Designing a minibinder against a DUF4240 protein

The target is a DUF4240 domain-containing protein from Actinomycetes.

Target sequence: MTDTTGNVGRRPTRADEARFWALVESAWESLGAEPAALRRALVERTPGSGDTDLCTVGDWLDPFLDPFLDNLRDLCAQASSQDLADLDRVVERKLYEIDRSDIHEATDGSDDGFLYCRGFIVALGREFYEAVSADPAAAILDAECERMCYFFAHLHRERFGGWPDTGSGISRESASNAAGWRD

Starting binder: PTPFSKALARIHAIAEKALEEEGIPPAGIREKNPEAYKEMEDIMREYGHDPKPLDFVLSVVDDMLKQ

A model of the two together, with the target as the first chain:
């Protein structure tokens, strides 16, 4: 359910989206040149089949995913319940907006695995997210980041004892965005 | 460091030398210094990786060398 008039389905603000993407970049920054160069090379590559086995690139980034999420957690050490709800609303919406059959096919995820593949796309930052959104061939086969999918929701539960109230009315489950699954 | 990180460091060093000594950027190594390219493929295999994505690895190295 999507509501552009701002009422039943609450959407993230532009400021909250910008804050989320800035946090993602900050969390990657301290991990050094190797993951930075891998992420940039993925954004800059010409999408297409057959000239590289890019599931291997997901394996090369995988050792950096937990450290990235640990950094993201540290950056949120002083976040209020409302801050975490606002950030969770961003992640929830970004996962929903790439819940599309064409991206599913490009990532080859199972039903549960597709959510985690979308988590990876979000975790790699705004430029990669936008590249995949514009052209599913930019996606990485089988690359997953489960922890990204509910990151702020789990942090909110840990620190404040419950799930955040995003008010969005949307689901993170695969195929819940009906518009993305029309044939 | 992971096996890939070790392979990358060695490939980076070879590419840096080709650029500094011969003026060959990473994208040109396959054509202009095929012996170095072959060595890089062997390094990928040594660390358990298929060398097929080596051109992508060289684009990663190109970004690192532009620092």
């Amino acid at each position: 359910m999507t509501d552009t008039t701002g009422n039943v389905g609450r959407r993230p603000t532009r400021a909250d989206e910008a804050r989320f993407w800035a946090l993602v970049e900050s969390a990657w920054e301290s991990l050094g040149a190797e993951p930075a160069a891998l992420r940039r090379a993925l954004v800059e590559r010409t999408p297409g089949s057959g000239d590289t086995d890019l599931c291997t690139v997901g394996d090369w980034l995988d050792p950096f995913l937990d450290p990235f999420l640990d950094n993201l957690r540290d950056l949120c050490a002083q976040a209020s319940s409302q801050d975490l709800a606002d950030l969770d609303r961003v992640v929830e919406r970004k996962l929903y907006e790439i819940d599309r059959s064409d991206i599913h096919e490009a990532t080859d995820g199972s039903d549960d695995g597709f959510l985690y593949c979308r988590g990876f796309i979000v975790a790699l930052g705004r430029e990669f997210y936008e590249a995949v959104s514009a052209d599913p061939a930019a996606a990485i086969l089988d690359a997953e980041c489960e922890r990204m999918c509910y990151f702020f929701a789990h942090l909110h539960r840990e620190r404040f004892g419950g799930w955040p109230d995003t008010g969005s009315g949307i689901s993170r489950e695969s195929a819940s965005n009906a518009a993305g699954w029309r044939d | 460091p992971t096996p890939f990180s070790k392979a990358l460091a060695r490939i980076h060093a070879i590419a840096e030398k080709a650029l500094e000594e011969e003026g060959i950027p990473p994208a040109g190594i396959r054509e202009k210094n095929p012996e170095a390219y072959k060595e890089m493929e062997d390094i990928m295999r040594e660390y358990g990786h298929d060398p097929k994505p080596l051109d992508f690895v060289l684009s990663v190295v190109d970004d690192m060398l532009k620092q």

All structures and binding outcomes here come from computation, not measurement.

Mutant 1. The starting binder is the first baseline, the best design so far. What happens when its phenylalanine 4 is changed to tyrosine? Result: The mutation is predicted to weaken binding sharply. Phe4, in the binder's first helix, rests against target Leu38 and Trp60, whereas the mutant cannot be placed reliably. The added hydroxyl may be hard to accommodate beside these nonpolar side chains.

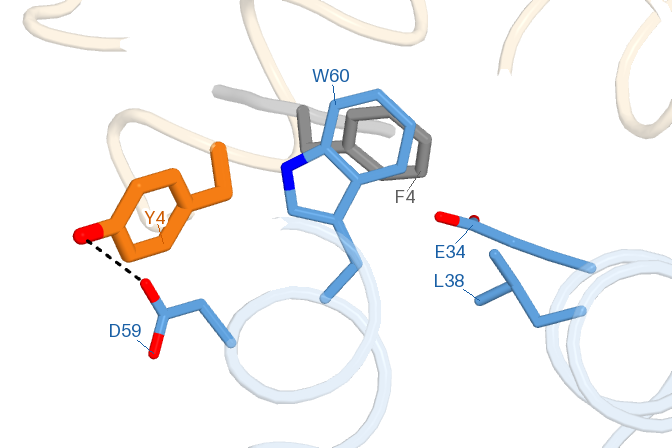
Phenylalanine 4 to tyrosine near target Glu34, Leu38, Asp59 and Trp60, with the old side chain gray, the new one orange and the target's residues blue. Dashes in these pictures mark polar contacts in a single prediction; the text follows the consensus of the predictions, so the two can differ.

Mutant 2. What follows from changing proline 26 to valine and aspartate 50 to proline? Result: This is a far poorer predicted binder. Neither binder position, in the second helix and a loop respectively, has a lasting target contact, and the mutant has no dependable binding orientation. Contacts do not explain the loss, though exchanging prolines could disturb the binder's own shape.

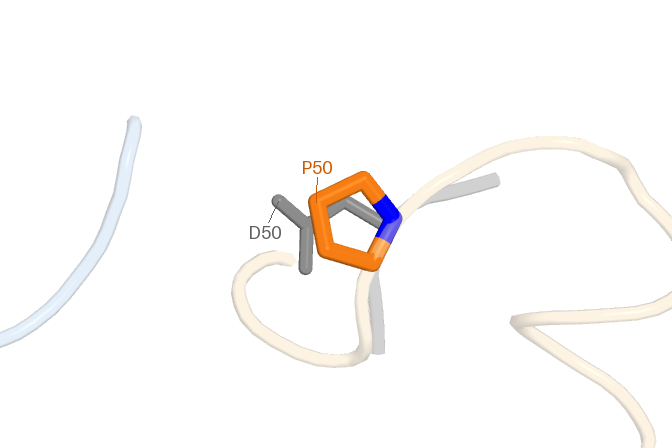
Aspartate 50 to proline, overlaid on the earlier pose, with no target residue near enough to draw.

Mutant 3. How does the binder fare with histidine 49 to tyrosine and methionine 64 to leucine? Result: The pair is predicted to boost binding, and both mutations enter the baseline. In the binder's loop, His49 packs against and hydrogen-bonds to target Trp60, which Tyr49 only grazes. On the binder's fourth helix, Leu64 keeps methionine's contact with target Ala37 and adds Ala33. Better coverage of these small nonpolar residues may help, but neither mutation is tested alone.

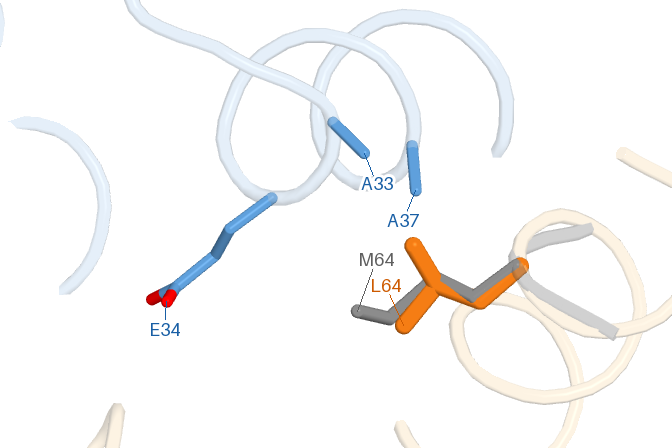
Methionine 64 to leucine beside target Ala33, Glu34 and Ala37.

Mutant 4. What does phenylalanine 56 to tryptophan do? Result: Predicted binding is greatly diminished. Phe56, on the binder's fourth helix, sits among target Ala41, Leu42, Arg45, Val57 and Trp60. Tryptophan keeps these neighbors, reaches target Leu38 and hydrogen-bonds to the backbone of Ala41. The added contacts do not explain the loss; perhaps the larger ring strains a pocket that phenylalanine already fills.

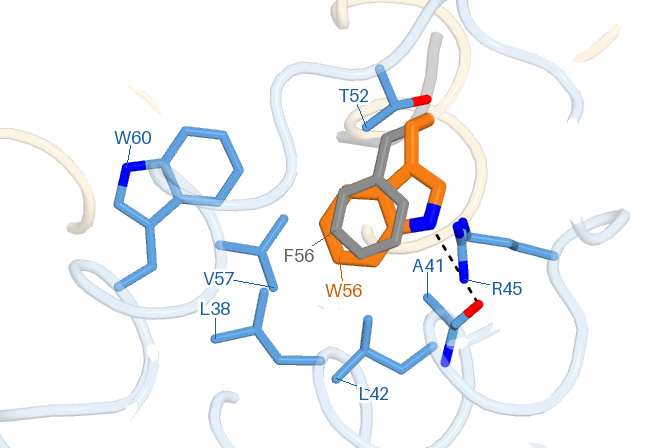
Phenylalanine 56 to tryptophan among target Leu38, Ala41, Leu42, Arg45, Val57 and Trp60.

Mutant 5. What comes of aspartate 50 to proline together with proline 53 to alanine? Result: This is a better predicted binder and becomes the baseline. The binder's new Pro50 brushes target Thr56. Its Ala53 lightly touches target Asp53 and Trp60, where proline packed against Trp60, and its Phe4 gains contact with target Glu34. Removing a negative charge near an acidic surface, or reshaping the loop, may help. Since Pro50 is tolerated here, the Pro26 replacement is the likelier problem in mutant 2.

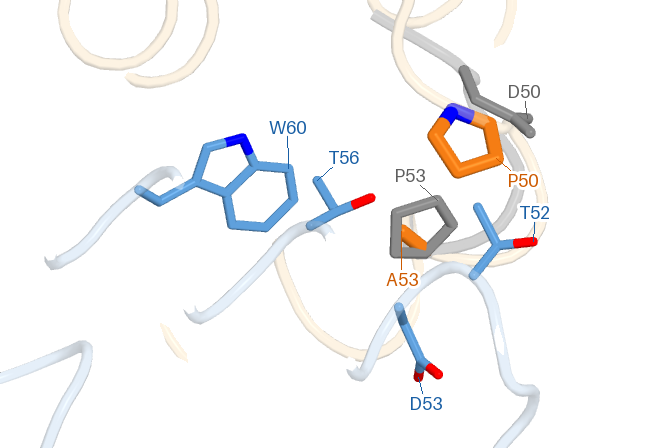
Proline 53 to alanine and aspartate 50 to proline near target Thr52, Asp53, Thr56 and Trp60.

Mutant 6. How do valine 60 to arginine and leucine 64 to valine affect the binder? Result: They are predicted to weaken binding severely, and no reliable complex emerges. In the baseline, binder Val60 lies against target Ala37 and Leu38, and Leu64 covers target Ala33 and Ala37. A long, charged arginine seems ill suited to this nonpolar patch, but either mutation could be responsible.

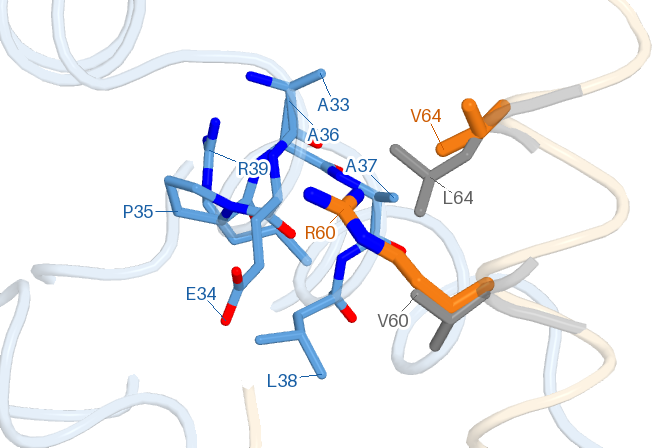
Valine 60 to arginine and leucine 64 to valine, overlaid on the earlier pose near target Ala33, Glu34, Ala37 and Leu38.

Mutant 7. What is the effect of alanine 53 to lysine with phenylalanine 56 to histidine? Result: Predicted binding is much weaker. The binder's Ala53 only skims target Asp53 and Trp60, while its Phe56 fills the largely nonpolar pocket. The mutant's placement is uncertain, so there is no evidence that lysine pairs with the aspartate. The smaller, more polar histidine plausibly fits the pocket poorly, though its effect is not isolated.

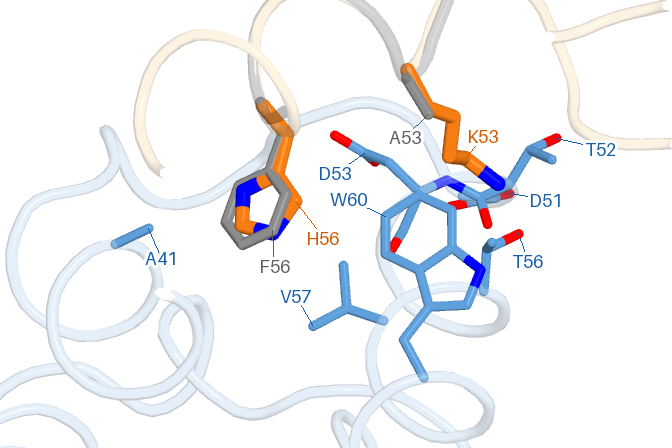
Phenylalanine 56 to histidine and alanine 53 to lysine, overlaid on the earlier pose near target Ala41, Asp53, Val57 and Trp60.

Mutant 8. What happens with phenylalanine 4 to valine and serine 5 to glutamate? Result: The pair is predicted to diminish binding greatly. Of the three target residues that Phe4 touches, Glu34, Leu38 and Trp60, valine keeps only Trp60. Binder Ser5 hydrogen-bonds to Glu34, whereas glutamate puts a like charge beside it. Binder Leu8, Tyr49 and Ala53 pick up contacts, but Phe56 loses target Trp60. Both reduced packing and repulsion probably contribute.

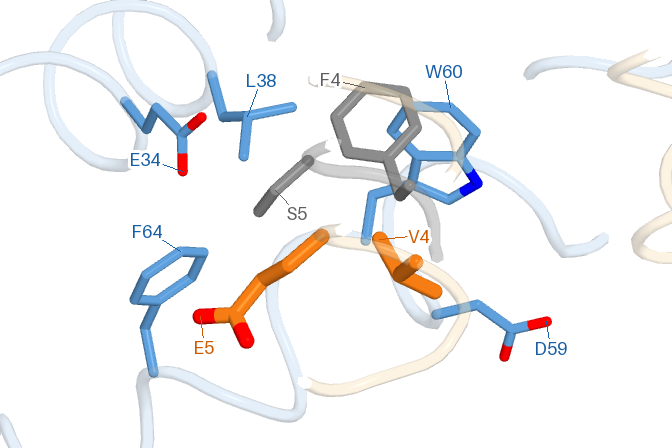
Phenylalanine 4 to valine and serine 5 to glutamate near target Glu34, Leu38, Asp59 and Trp60.

Mutant 9. How does phenylalanine 56 to methionine, with glutamine 67 to phenylalanine, turn out? Result: The mutant is a much poorer predicted binder. Met56 retains target Ala41, Arg45 and Val57 but loses Leu42 and Trp60. At the binder's tip, Phe67 settles against target Ala33, where glutamine only brushed Ala33 and Arg40. With mutants 4 and 7, this suggests that the pocket favors phenylalanine's particular size and shape.

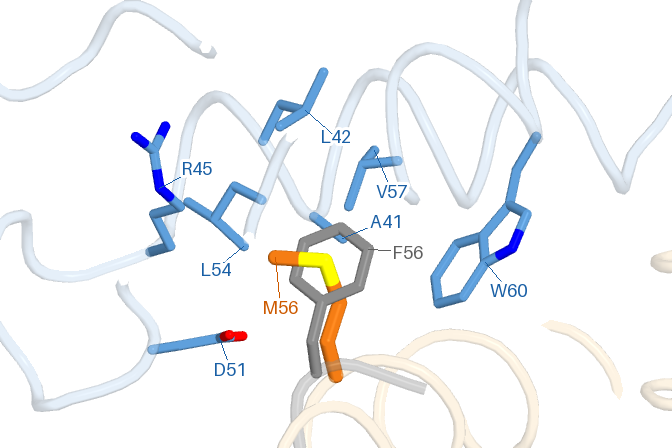
Phenylalanine 56 to methionine among target Ala41, Leu42, Arg45, Val57 and Trp60.

Mutant 10. What does leucine 64 to valine do alone? Result: It is predicted to weaken binding drastically. Binder Leu64 spans target Ala33 and Ala37, while the valine mutant yields no trustworthy pose. Valine is shorter and less favorable in a helix, and either property could matter. This mutation alone could account for mutant 6, leaving the arginine's effect unknown.

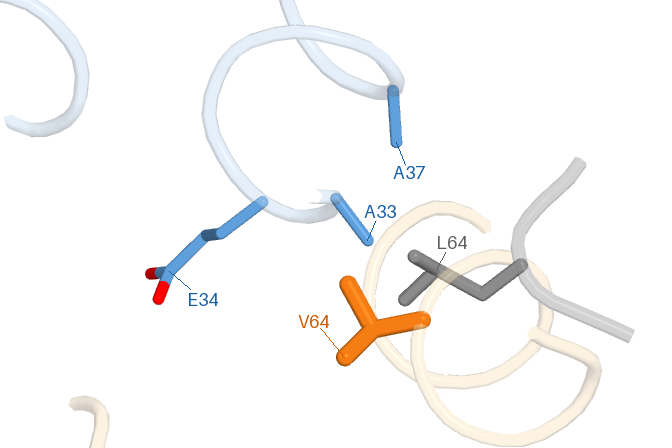
Leucine 64 to valine beside target Ala33, Glu34 and Ala37.

Mutant 11. What follows from tyrosine 49 to tryptophan and valine 60 to tyrosine? Result: Together they are predicted to diminish binding steeply. In the baseline, binder Tyr49 now leans on target Trp60, and binder Val60 meets target Ala37 and Leu38. The mutant cannot be positioned with confidence. Both replacements add bulk, so crowding is plausible, particularly where the two helices meet at binder position 60.

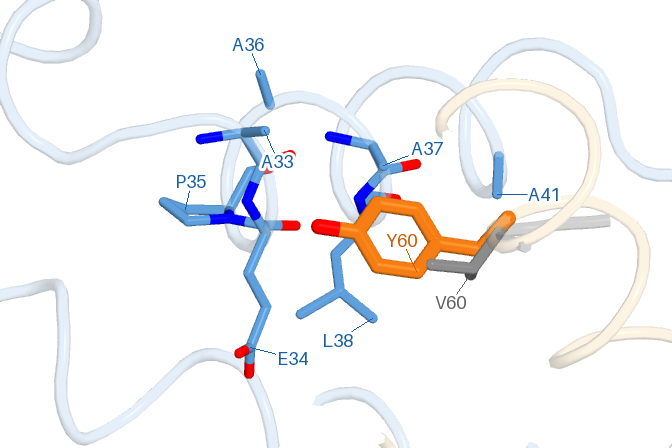
Valine 60 to tyrosine, overlaid on the earlier pose near target Glu34, Ala37, Leu38 and Ala41.

Mutant 12. How does the binder respond to proline 50 to alanine and aspartate 63 to tyrosine? Result: Predicted binding is about the same, and the baseline stays. Binder Ala50 loses proline's faint contact with target Thr56. On the fourth helix, binder Tyr63 touches target Ala37 and Arg40 as aspartate does, but lacks its salt bridge to Arg40. That bridge appears dispensable, unless the two mutations offset each other.

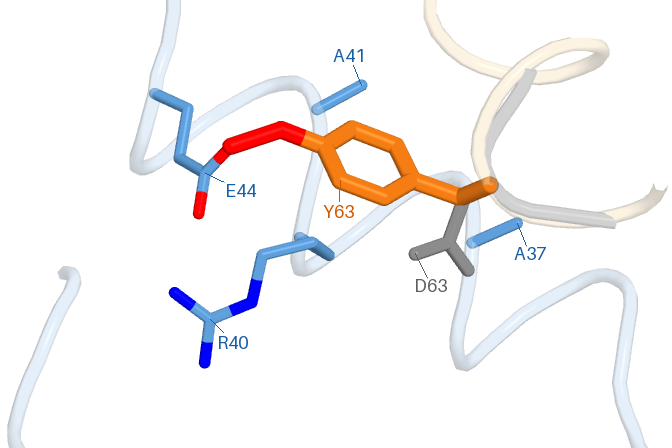
Aspartate 63 to tyrosine near target Ala37, Arg40, Ala41 and Glu44.

Mutant 13. What comes of phenylalanine 4 to leucine and serine 59 to alanine? Result: This is a poorer predicted binder. Leu4 touches target Asp59 and Trp60 but leaves Glu34 and Leu38, and binder Ala59 loses serine's slight contact with target Ala41. Binder Ser5 and Leu8 also part from Glu34, and Thr2 from target Pro63. Binder Leu8 and Tyr49 find new contacts, including a hydrogen bond from Tyr49 to Asp59. The pattern suggests that the first helix shifts without phenylalanine.

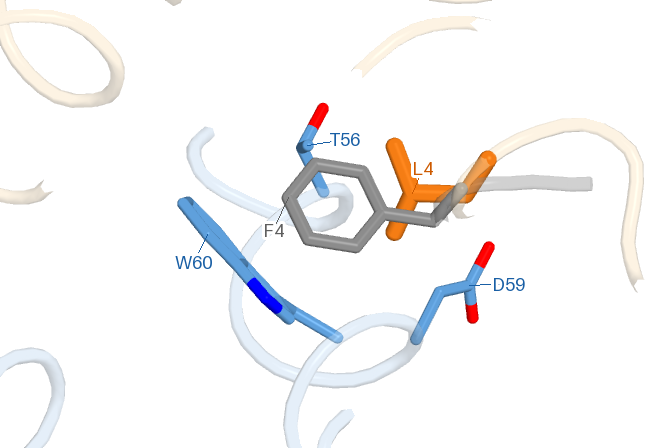
Phenylalanine 4 to leucine near target Thr56, Asp59 and Trp60, with the old binder overlaid on the new pose.

Mutant 14. What is the effect of aspartate 63 to isoleucine? Result: The mutation is predicted to strengthen binding and joins the baseline. Binder Ile63 gives up the salt bridge to target Arg40, still packs against Ala37 and Arg40, and adds Ala41. Covering both alanines with a nonpolar side chain appears to be worth more than an exposed charge pair. Tyrosine in mutant 12 makes no such contact with Ala41.

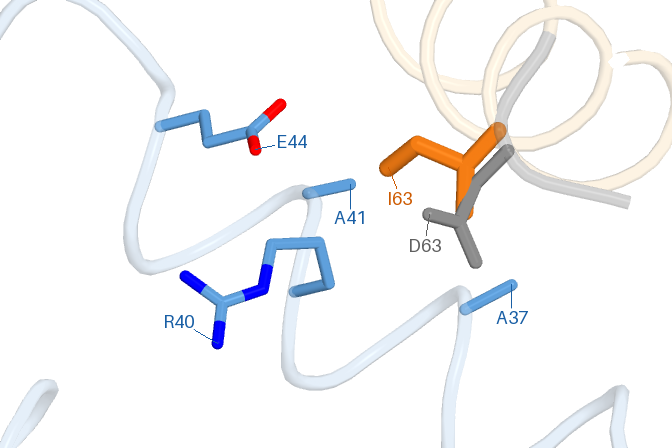
Aspartate 63 to isoleucine near target Ala37, Arg40, Ala41 and Glu44.

Mutant 15. What happens when serine 59 is changed to methionine? Result: Predicted binding is essentially unchanged, so the baseline keeps serine. Where binder Ser59 grazes target Ala41, methionine lies against Ala41, Glu44 and Arg45. Binder Pro50 gains target Leu54, while binder Lys52 loses its packing against target Asp53. Extra contact along this charged edge may be worth little, or the changes may cancel.

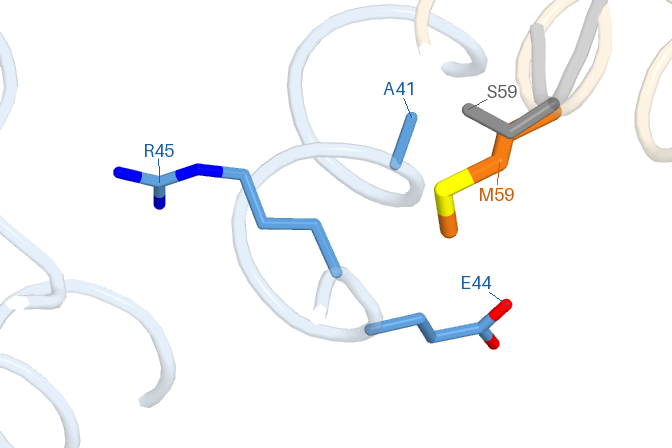
Serine 59 to methionine beside target Ala41, Glu44 and Arg45.

Mutant 16. How do phenylalanine 4 to glutamate and alanine 53 to serine turn out? Result: They are predicted to weaken binding. Binder Glu4 keeps target Trp60 but loses Glu34 and Leu38, while binder Ser53 trades a light touch on Trp60 for a hydrogen bond to target Thr56. Binder Leu8 and Tyr49 gain contacts, but Phe56 loses Trp60 and Lys52 loses target Asp53. Glutamate probably suits this site poorly, with nonpolar residues flanked by acids.

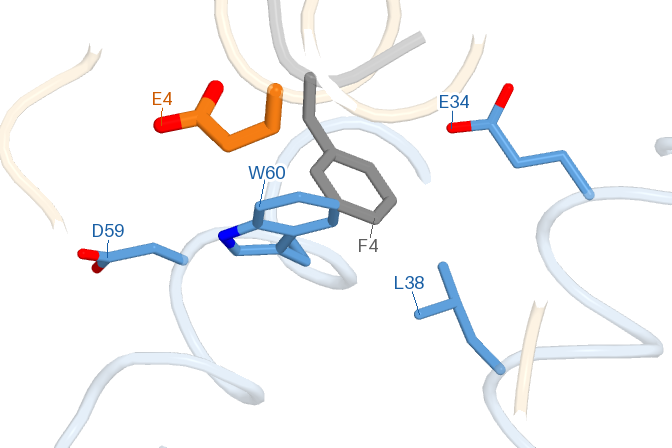
Phenylalanine 4 to glutamate near target Glu34, Leu38, Asp59 and Trp60.

Mutant 17. What results from phenylalanine 4 to tyrosine with leucine 64 to phenylalanine? Result: The mutant is a far poorer predicted binder. Binder Tyr4 keeps target Glu34, Leu38 and Trp60, and binder Phe64 adds Glu34 to Ala33 and Ala37. Binder Thr2 loses target Pro63, but the contacts hardly explain so large a drop. Mutant 1 casts suspicion on the tyrosine, leaving the effect of Phe64 unresolved.

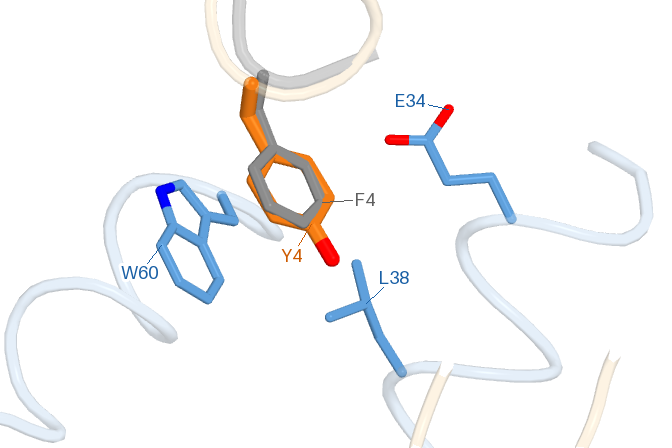
Phenylalanine 4 to tyrosine near target Glu34, Leu38 and Trp60.

Mutant 18. What do tyrosine 49 to phenylalanine and proline 50 to asparagine do? Result: Predicted binding stays about level, and neither mutation is kept. Binder Phe49 rests on target Trp60 as tyrosine does, suggesting that the hydroxyl matters little. Binder Asn50 contacts target Asp53 in place of proline's contact with Thr56, and binder Lys52 no longer packs against Asp53.

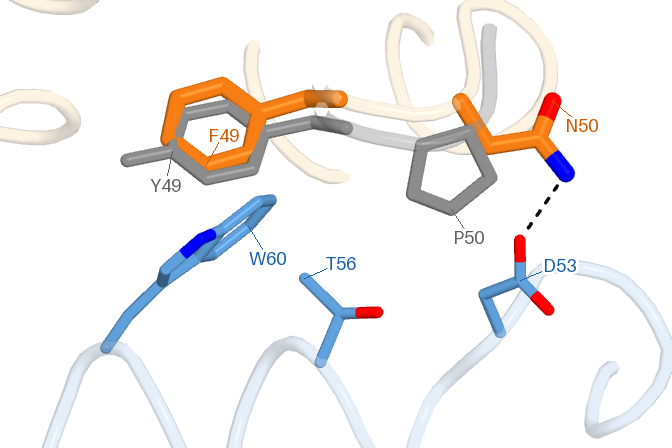
Tyrosine 49 to phenylalanine and proline 50 to asparagine near target Asp53, Thr56 and Trp60.

The best design overall is mutant 14, a far better predicted binder than the start, with a confidently modelled interface. It carries histidine 49 to tyrosine, aspartate 50 to proline, proline 53 to alanine, aspartate 63 to isoleucine and methionine 64 to leucine.

Final binder: PTPFSKALARIHAIAEKALEEEGIPPAGIREKNPEAYKEMEDIMREYGYPPKALDFVLSVVDILLKQ

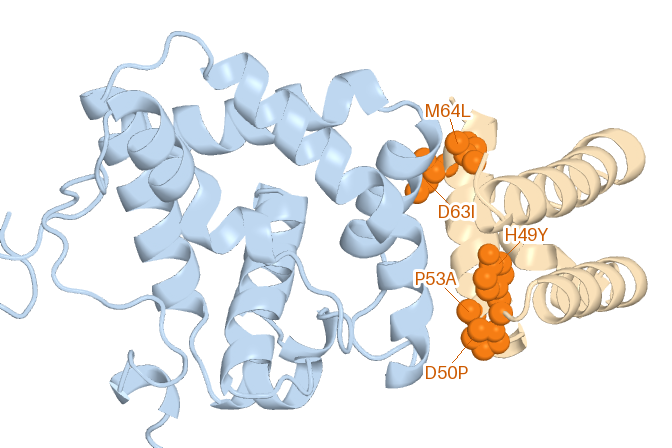
The final complex, with the target pale blue, the binder pale orange and side chains that differ from the start as orange spheres.

The predictions favor closely fitted nonpolar packing around target Trp60 and along the helix bearing Ala33, Ala37, Leu38 and Ala41. Phenylalanine is preferred at binder positions 4 and 56, where every mutant with a replacement fares worse. Binder Val60, Ile63 and Leu64 supply the aliphatic side chains that cover the target helix, and Met44, Val57 and a tyrosine or phenylalanine at 49 flank target Trp60. At the margins, binder Ser5 hydrogen-bonds to target Glu34 and binder Lys52 forms a salt bridge with target Asp53, while binder positions 50 and 59 allow some variety.

The predictions argue against valine at binder position 64 and, less certainly because these come in pairs, against bulk at 60, replacing Pro26 and placing acidic side chains near target Glu34. They reward side chains that fit the site more than added contacts or hydrogen bonds as such.